Q: The target is a leucine-rich repeat-containing N-terminal plant-type domain-containing protein from Oleaceae, and the binder is a minibinder.

Target sequence: MKDGIRCIEEEREALLKFKDELIDEYGRLSSWGNEKYKEDCCKWSGVSCDNQTNHIVRLDLRGLLYGEYESTAPLKGKISIWLLEIHHLKRLDLSFNDFNYSRIPQFIGSLGRLQYLDLFDSNFIGEIPHHLGNLSELKFLSLGSSNDGSLTSTNLDWLSRLHSLSGLIMDSVNLTLATDWFKQ

Starting binder sequence: DKYLFIKADYEDIEVTGKPLTKEELKEAYKYFLELVKEAEKAKDFEELFDVYEEFMELIKYMKKHGVDKKLIRKLRRRFKRKFSDRYRELMD

Every structure discussed here, and every verdict on binding, is computed rather than measured. Take F5V in the binder's first strand together with K80L in its third helix. Is the predicted effect on affinity enhancing, neutral or detrimental?

A: Detrimental, and by a large margin in the prediction, so the starting design stays the running best. The binder's Lys80 forms a salt bridge with target Asp118, hydrogen-bonds to Ser142 and lies against Phe96 and Phe120. Leu80 keeps only Phe120. Phe5 has just light contact with the target around Leu168 to Asp171, while Val5 settles on Leu168. A likely reason is the loss of Lys80's charge beside Asp118, but the two mutations came together, so this design can't assign the blame.

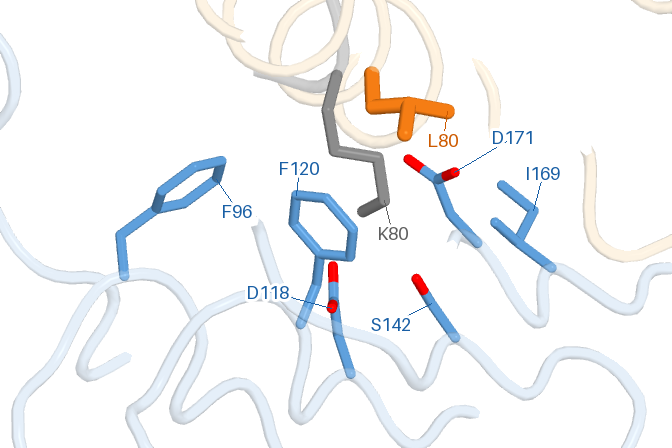
Close-up of K80L, with the old side chain gray, the new one orange and target residues Phe96, Asp118, Phe120, Ser142, Ile169 and Asp171 blue. In every panel, a dashed line is a polar contact in that particular model; the text follows the consensus of the predictions, so the two can differ.

Q: Next is Y52E, in the binder's second helix. Does it strengthen how the binder is predicted to hold the target?

A: No, predicted binding gets weaker, and the mutation is dropped. Tyr52 rests on target Ile169 and Asp171 and hydrogen-bonds to Asp171. Glu52 loses all of that and puts a negative charge near the negative Asp171. Repulsion, along with the missing aromatic ring, probably explains the result.

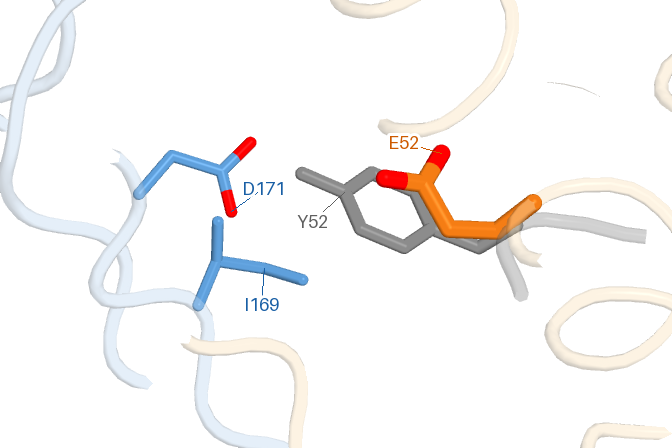
Close-up of Y52E, with target residues Ile169 and Asp171.

Q: What about F5V again, now paired with Y87F in the third helix? Is this variant a predicted improvement over the running best?

A: No, it's predicted to be on par, so the running best is unchanged. Tyr87 sits against target Tyr116 and Phe140. Phe87 keeps Phe140, leaves Tyr116, and touches Ser166 and Gly167 instead. Val5 reaches Leu168 and Trp181. Phenylalanine is still aromatic and close to tyrosine in size, which may be why so little changes, though the pairing could also hide two opposing effects.

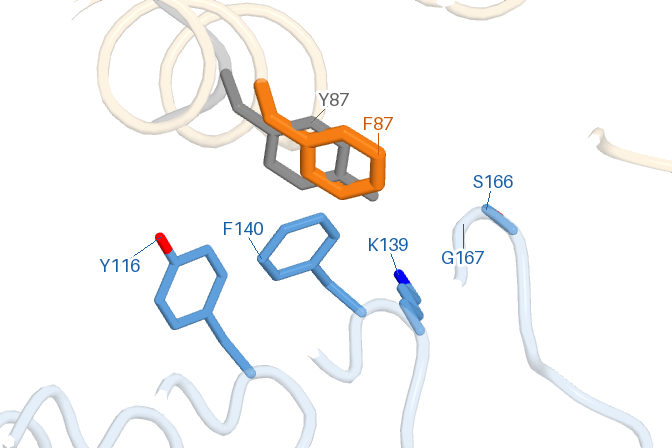
Close-up of Y87F, with target residues Tyr116, Lys139, Phe140, Ser166 and Gly167.

Q: Then K7Q, in the loop just after the first strand. Could it cost the binder some of its predicted grip on the target?

A: No, the predicted grip tightens, and K7Q is carried forward. Lys7 lies near target residues Met170 to Val173 without a firm contact. Gln7 rests on Ile169 and hydrogen-bonds to Asp171, while its backbone pairs with the backbones of Leu168 and Met170. Next door, Phe5 gains backbone pairing with Ser166. The better-docked strand probably helps, but backbone pairing is open to almost any residue, so the glutamine side chain may not be the whole story.

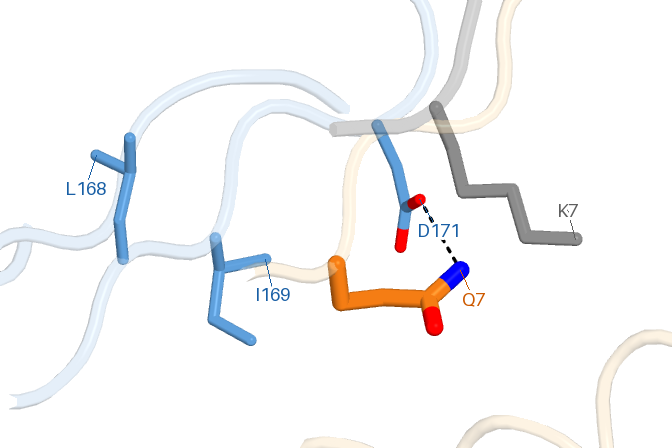
Close-up of K7Q, with the old binder laid onto the new pose and target residues Leu168, Ile169 and Asp171.

Q: On top of K7Q, try E38K in the first helix. Enhancing, neutral or detrimental for predicted affinity?

A: Enhancing, by prediction, and E38K joins the running best. Yet neither Glu38 nor Lys38 has a steady contact with the target. The mutation swaps a negative charge for a positive one away from the interface, and the contacts don't explain the gain.

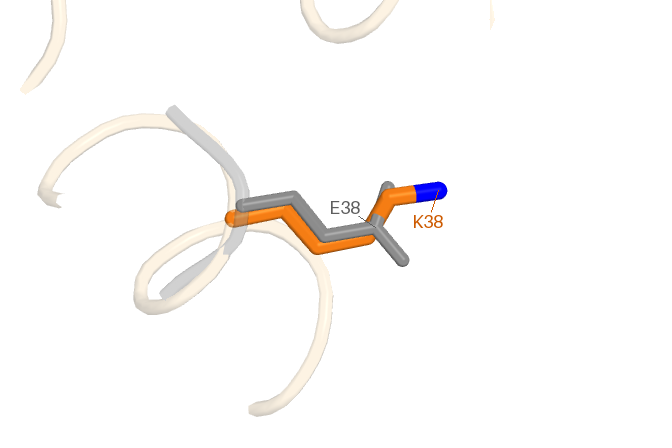
Close-up of E38K, where no target residue is close enough to be drawn.

Q: Now S84D, in the third helix. Does it strengthen the predicted hold on the target?

A: No, predicted binding stays roughly where it was, and Ser84 is kept. Ser84 hydrogen-bonds to target Asp118; Asp84 loses that bond and brings a second negative charge close to it. That would be expected to hurt, and the contacts don't show what offsets it.

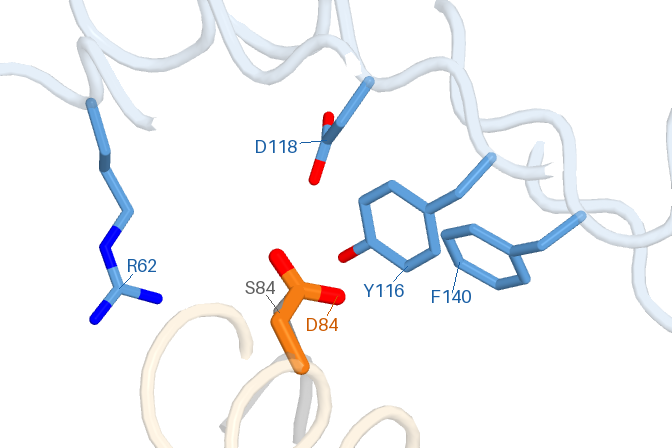
Close-up of S84D, with target residues Arg62, Tyr116, Asp118 and Phe140.

Q: Consider R77S and R81D together, both in the third helix. Is that variant a predicted improvement over the running best?

A: No, it's a large step backward in the prediction, and neither mutation is kept. Arg77 forms a salt bridge with target Asp121 and lies along Phe96. Ser77 touches Phe96 and Leu65 but has no charge to offer Asp121. Arg81 covers Arg62, Leu65 and Phe96, and its side chain hydrogen-bonds to the backbone of Gly63. Asp81 gives up those contacts for a salt bridge with Arg62. That new bridge evidently doesn't make up for what the pair loses, though the share of each mutation is unknown.

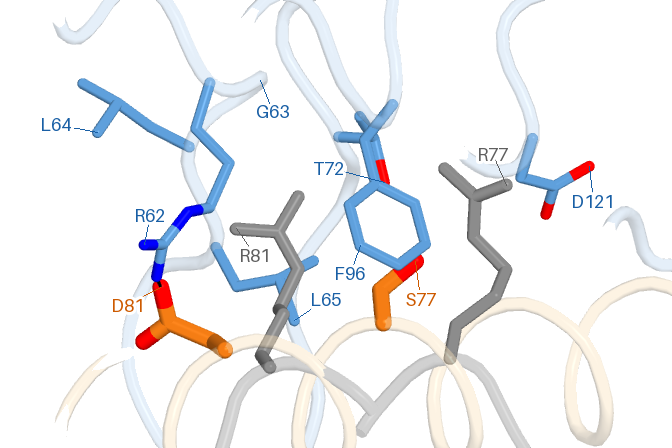
Close-up of R81D and R77S, with target residues Arg62, Gly63, Leu64, Leu65, Thr72, Phe96 and Asp121.

Q: Back at position 52, Y52K offers a positive charge instead. Could it cost the binder some of its predicted grip?

A: Yes, the predicted grip loosens a great deal, and Tyr52 stays. Lys52 still touches target Ile169 and gains a salt bridge with Asp171, replacing the tyrosine's hydrogen bond. Since both a negative and a positive replacement do worse here, the aromatic ring itself is probably what matters.

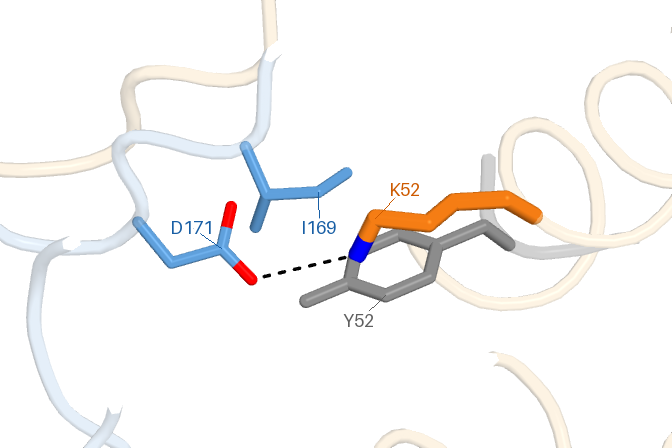
Close-up of Y52K, with target residues Ile169 and Asp171.

Q: R73M removes a charge from the third helix. Enhancing, neutral or detrimental for predicted affinity?

A: Neutral, by prediction, so the running best keeps Arg73. Arg73 has a salt bridge with target Asp121, a hydrogen bond to Ser146 and contact with Ser146 and Asn147. Met73 holds only Asn147. The binder's Arg77 also pairs with Asp121, which may make Arg73's charge partly redundant.

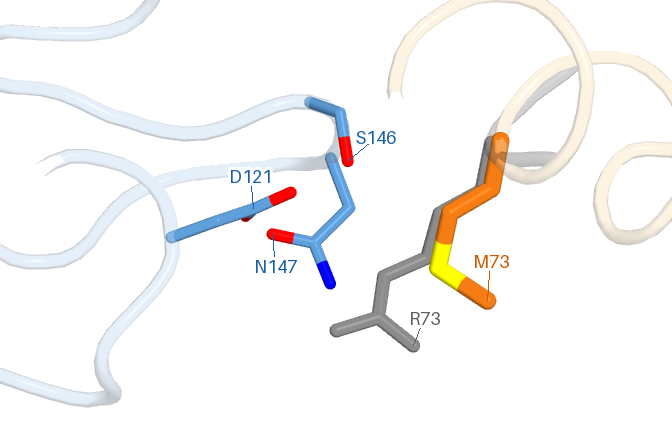
Close-up of R73M, with target residues Asp121, Ser146 and Asn147.

Q: Then R77K with K80H, two gentler swaps in the same helix. Do they strengthen the predicted hold on the target?

A: No, predicted binding gets weaker, and both are dropped. Lys77 still lies on target Phe96 but loses the salt bridge with Asp121. His80 stays against Phe96 and Phe120 and hydrogen-bonds to Asp118, but the salt bridge there and the bond to Ser142 are gone. Histidine is mostly uncharged at neutral pH, so weaker charge pairing is a plausible cause. The pair can't be separated.

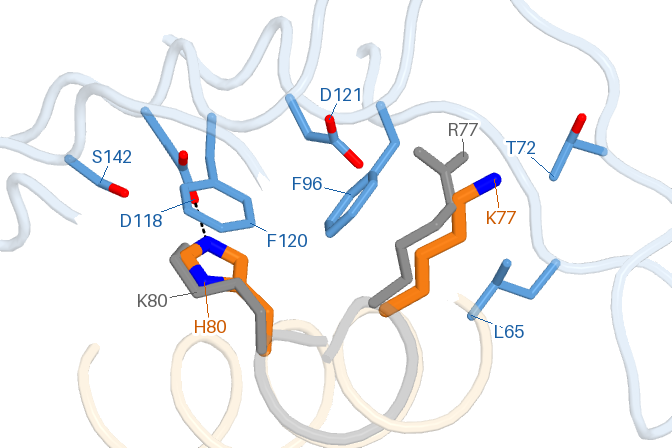
Close-up of K80H and R77K, with target residues Leu65, Thr72, Phe96, Asp118, Phe120, Asp121 and Ser142.

Q: What of F5M in the first strand with I72V in the third helix? Is this variant a predicted improvement over the running best?

A: Yes, a predicted improvement, and both mutations are carried forward. Phe5 had come to pair by backbone with target Ser166 and Leu168; Met5 instead rests its side chain on Leu168 and Trp181. The neighbouring Tyr3 gains contact with Leu165, Ser166 and Leu168, while Leu4 gives up side-chain contacts nearby. Residue 72 has no steady target contact before or after. Methionine's flexible, greasy side chain may suit this patch, but I72V could also contribute.

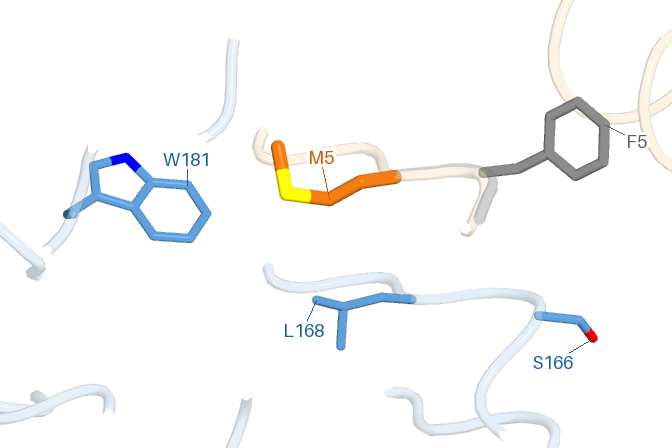
Close-up of F5M, with target residues Ser166, Leu168 and Trp181.

Q: With those in place, K80V tests position 80 alone. Could it cost the binder some of its predicted grip?

A: Yes, the predicted grip loosens, and Lys80 stays. Val80 still lies against target Phe96 and Phe120, but the salt bridge with Asp118 and the hydrogen bond to Ser142 disappear. Greasy contact alone apparently can't replace the charge.

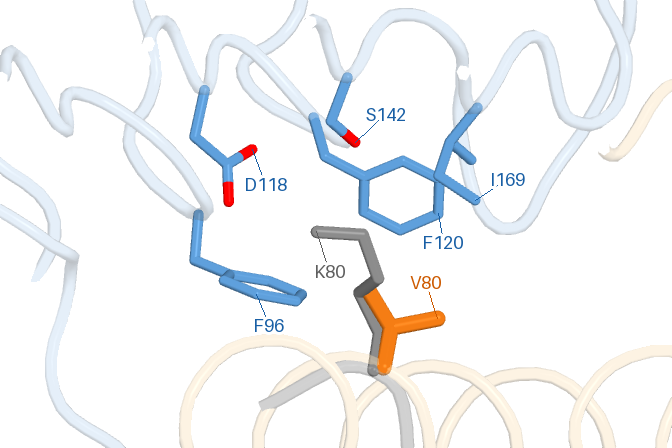
Close-up of K80V, with target residues Phe96, Asp118, Phe120, Ser142 and Ile169.

Q: And K80I, with a slightly larger greasy side chain? Enhancing, neutral or detrimental for predicted affinity?

A: Detrimental, with a large predicted loss, so it isn't kept. Ile80 keeps target Phe120 but loses Phe96 as well as both polar bonds. Far away, Tyr3 also loses its contacts with Leu165, Ser166 and Leu168. The missing charge is again the likeliest common cause.

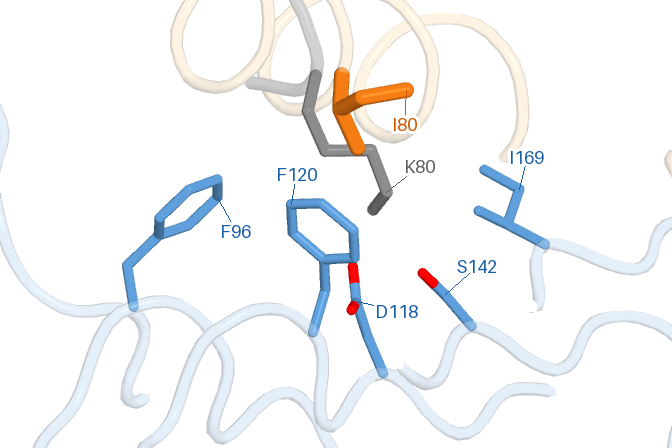
Close-up of K80I, with target residues Phe96, Asp118, Phe120, Ser142 and Ile169.

Q: Next, F83T in the third helix and D92N near the chain's end. Do they strengthen the predicted hold on the target?

A: No, predicted binding gets weaker, and the running best stands. Phe83 fills space against target Phe140 and Ile169, whereas Thr83 only grazes Ile169. Asp92 bridges to Arg58 and Arg91, and Asn92 has no steady contact. Lost greasy surface and lost charge could each contribute; the design doesn't separate them.

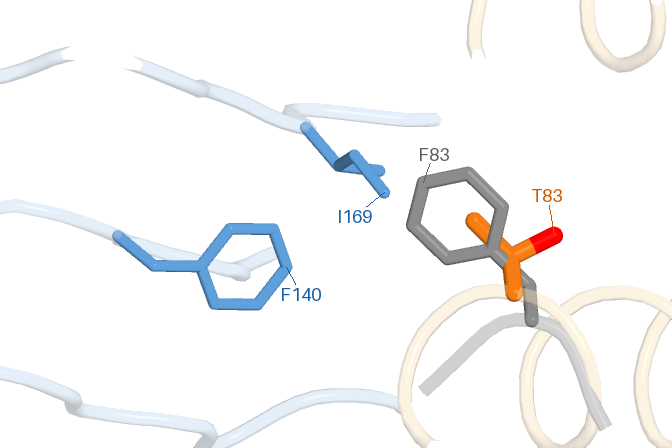
Close-up of F83T, with target residues Phe140 and Ile169.

Q: L4H puts a polar ring in the first strand. Is it a predicted improvement over the running best?

A: No, it's predicted to be on par, and Leu4 is retained. Both residues pair by backbone with target Ser166 and Leu168. Because that pairing survives and Leu4's side chain has no steady contact of its own, the swap plausibly matters little.

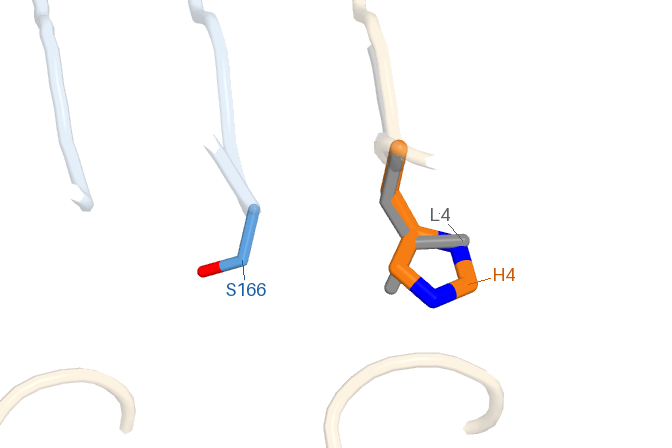
Close-up of L4H, with target residue Ser166.

Q: Finally, S84R puts a long, positive side chain opposite Asp118. Could it cost the binder some of its predicted grip?

A: Yes, the predicted grip loosens greatly, and Ser84 stays. Arg84 does form a salt bridge with target Asp118 and lies on Phe120, but the whole pose shifts. Leu4 loses its backbone bond to Leu168, Tyr3 loses Leu165 and Leu168, and Lys80 now bridges to Asp171. The arginine is probably too bulky for this spot.

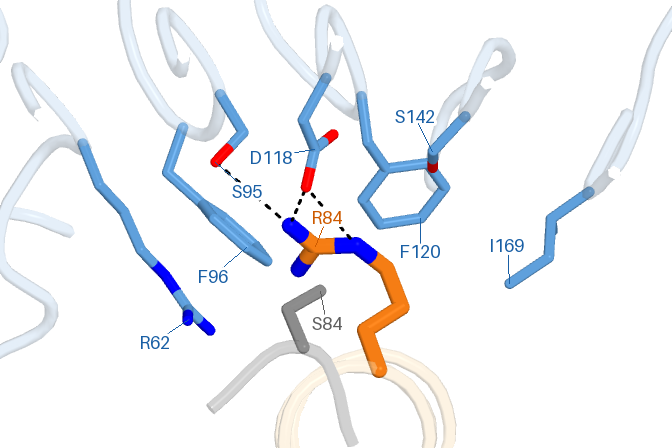
Close-up of S84R, with target residues Arg62, Ser95, Phe96, Asp118, Phe120, Ser142 and Ile169.

Q: Which design is the overall best, then?

A: The one carrying K7Q, E38K, F5M and I72V, predicted to bind far better than the starting design.

Final binder sequence: DKYLMIQADYEDIEVTGKPLTKEELKEAYKYFLELVKKAEKAKDFEELFDVYEEFMELIKYMKKHGVDKKLVRKLRRRFKRKFSDRYRELMD

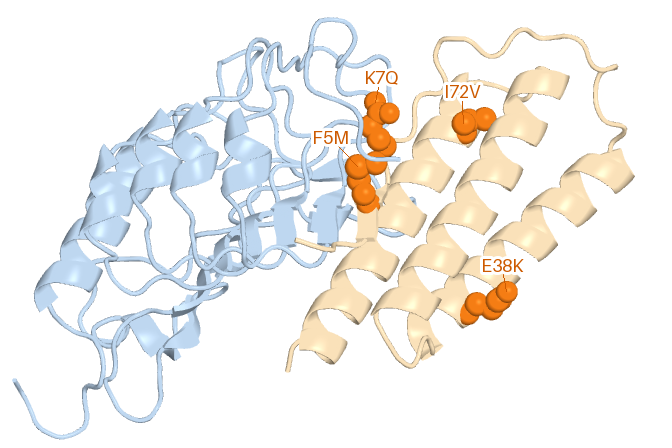
The whole final complex, with the target pale blue, the binder pale orange and the side chains that differ from the start shown as orange spheres.

Q: What does this target want from a binder?

A: The predictions favor a third helix with a positive, long side chain at position 80, able to reach Asp118 and Ser142 while lying against Phe96 and Phe120. Every uncharged or weakly charged replacement tried there does worse, two of them as lone mutations. They also favor an aromatic tyrosine at 52, over Ile169 and Asp171, and a small residue at 84, where aspartate is tolerated but arginine is not.

Arginines at 77 and 81, a large greasy residue at 83 and a negative one at 92 look valuable, but with less certainty, since they were only changed in pairs. Position 73 is more forgiving.

Along the first strand, the predictions favor backbone pairing with Ser166, Leu168 and Met170. Position 4 tolerates change, glutamine suits 7, and methionine at 5 looks promising, though it arrived with I72V. The gain from E38K remains unexplained.

What to avoid is trading good shape and contact for a single new salt bridge. Y52K and S84R each gain one, as does R81D alongside R77S, and all are predicted to be far worse.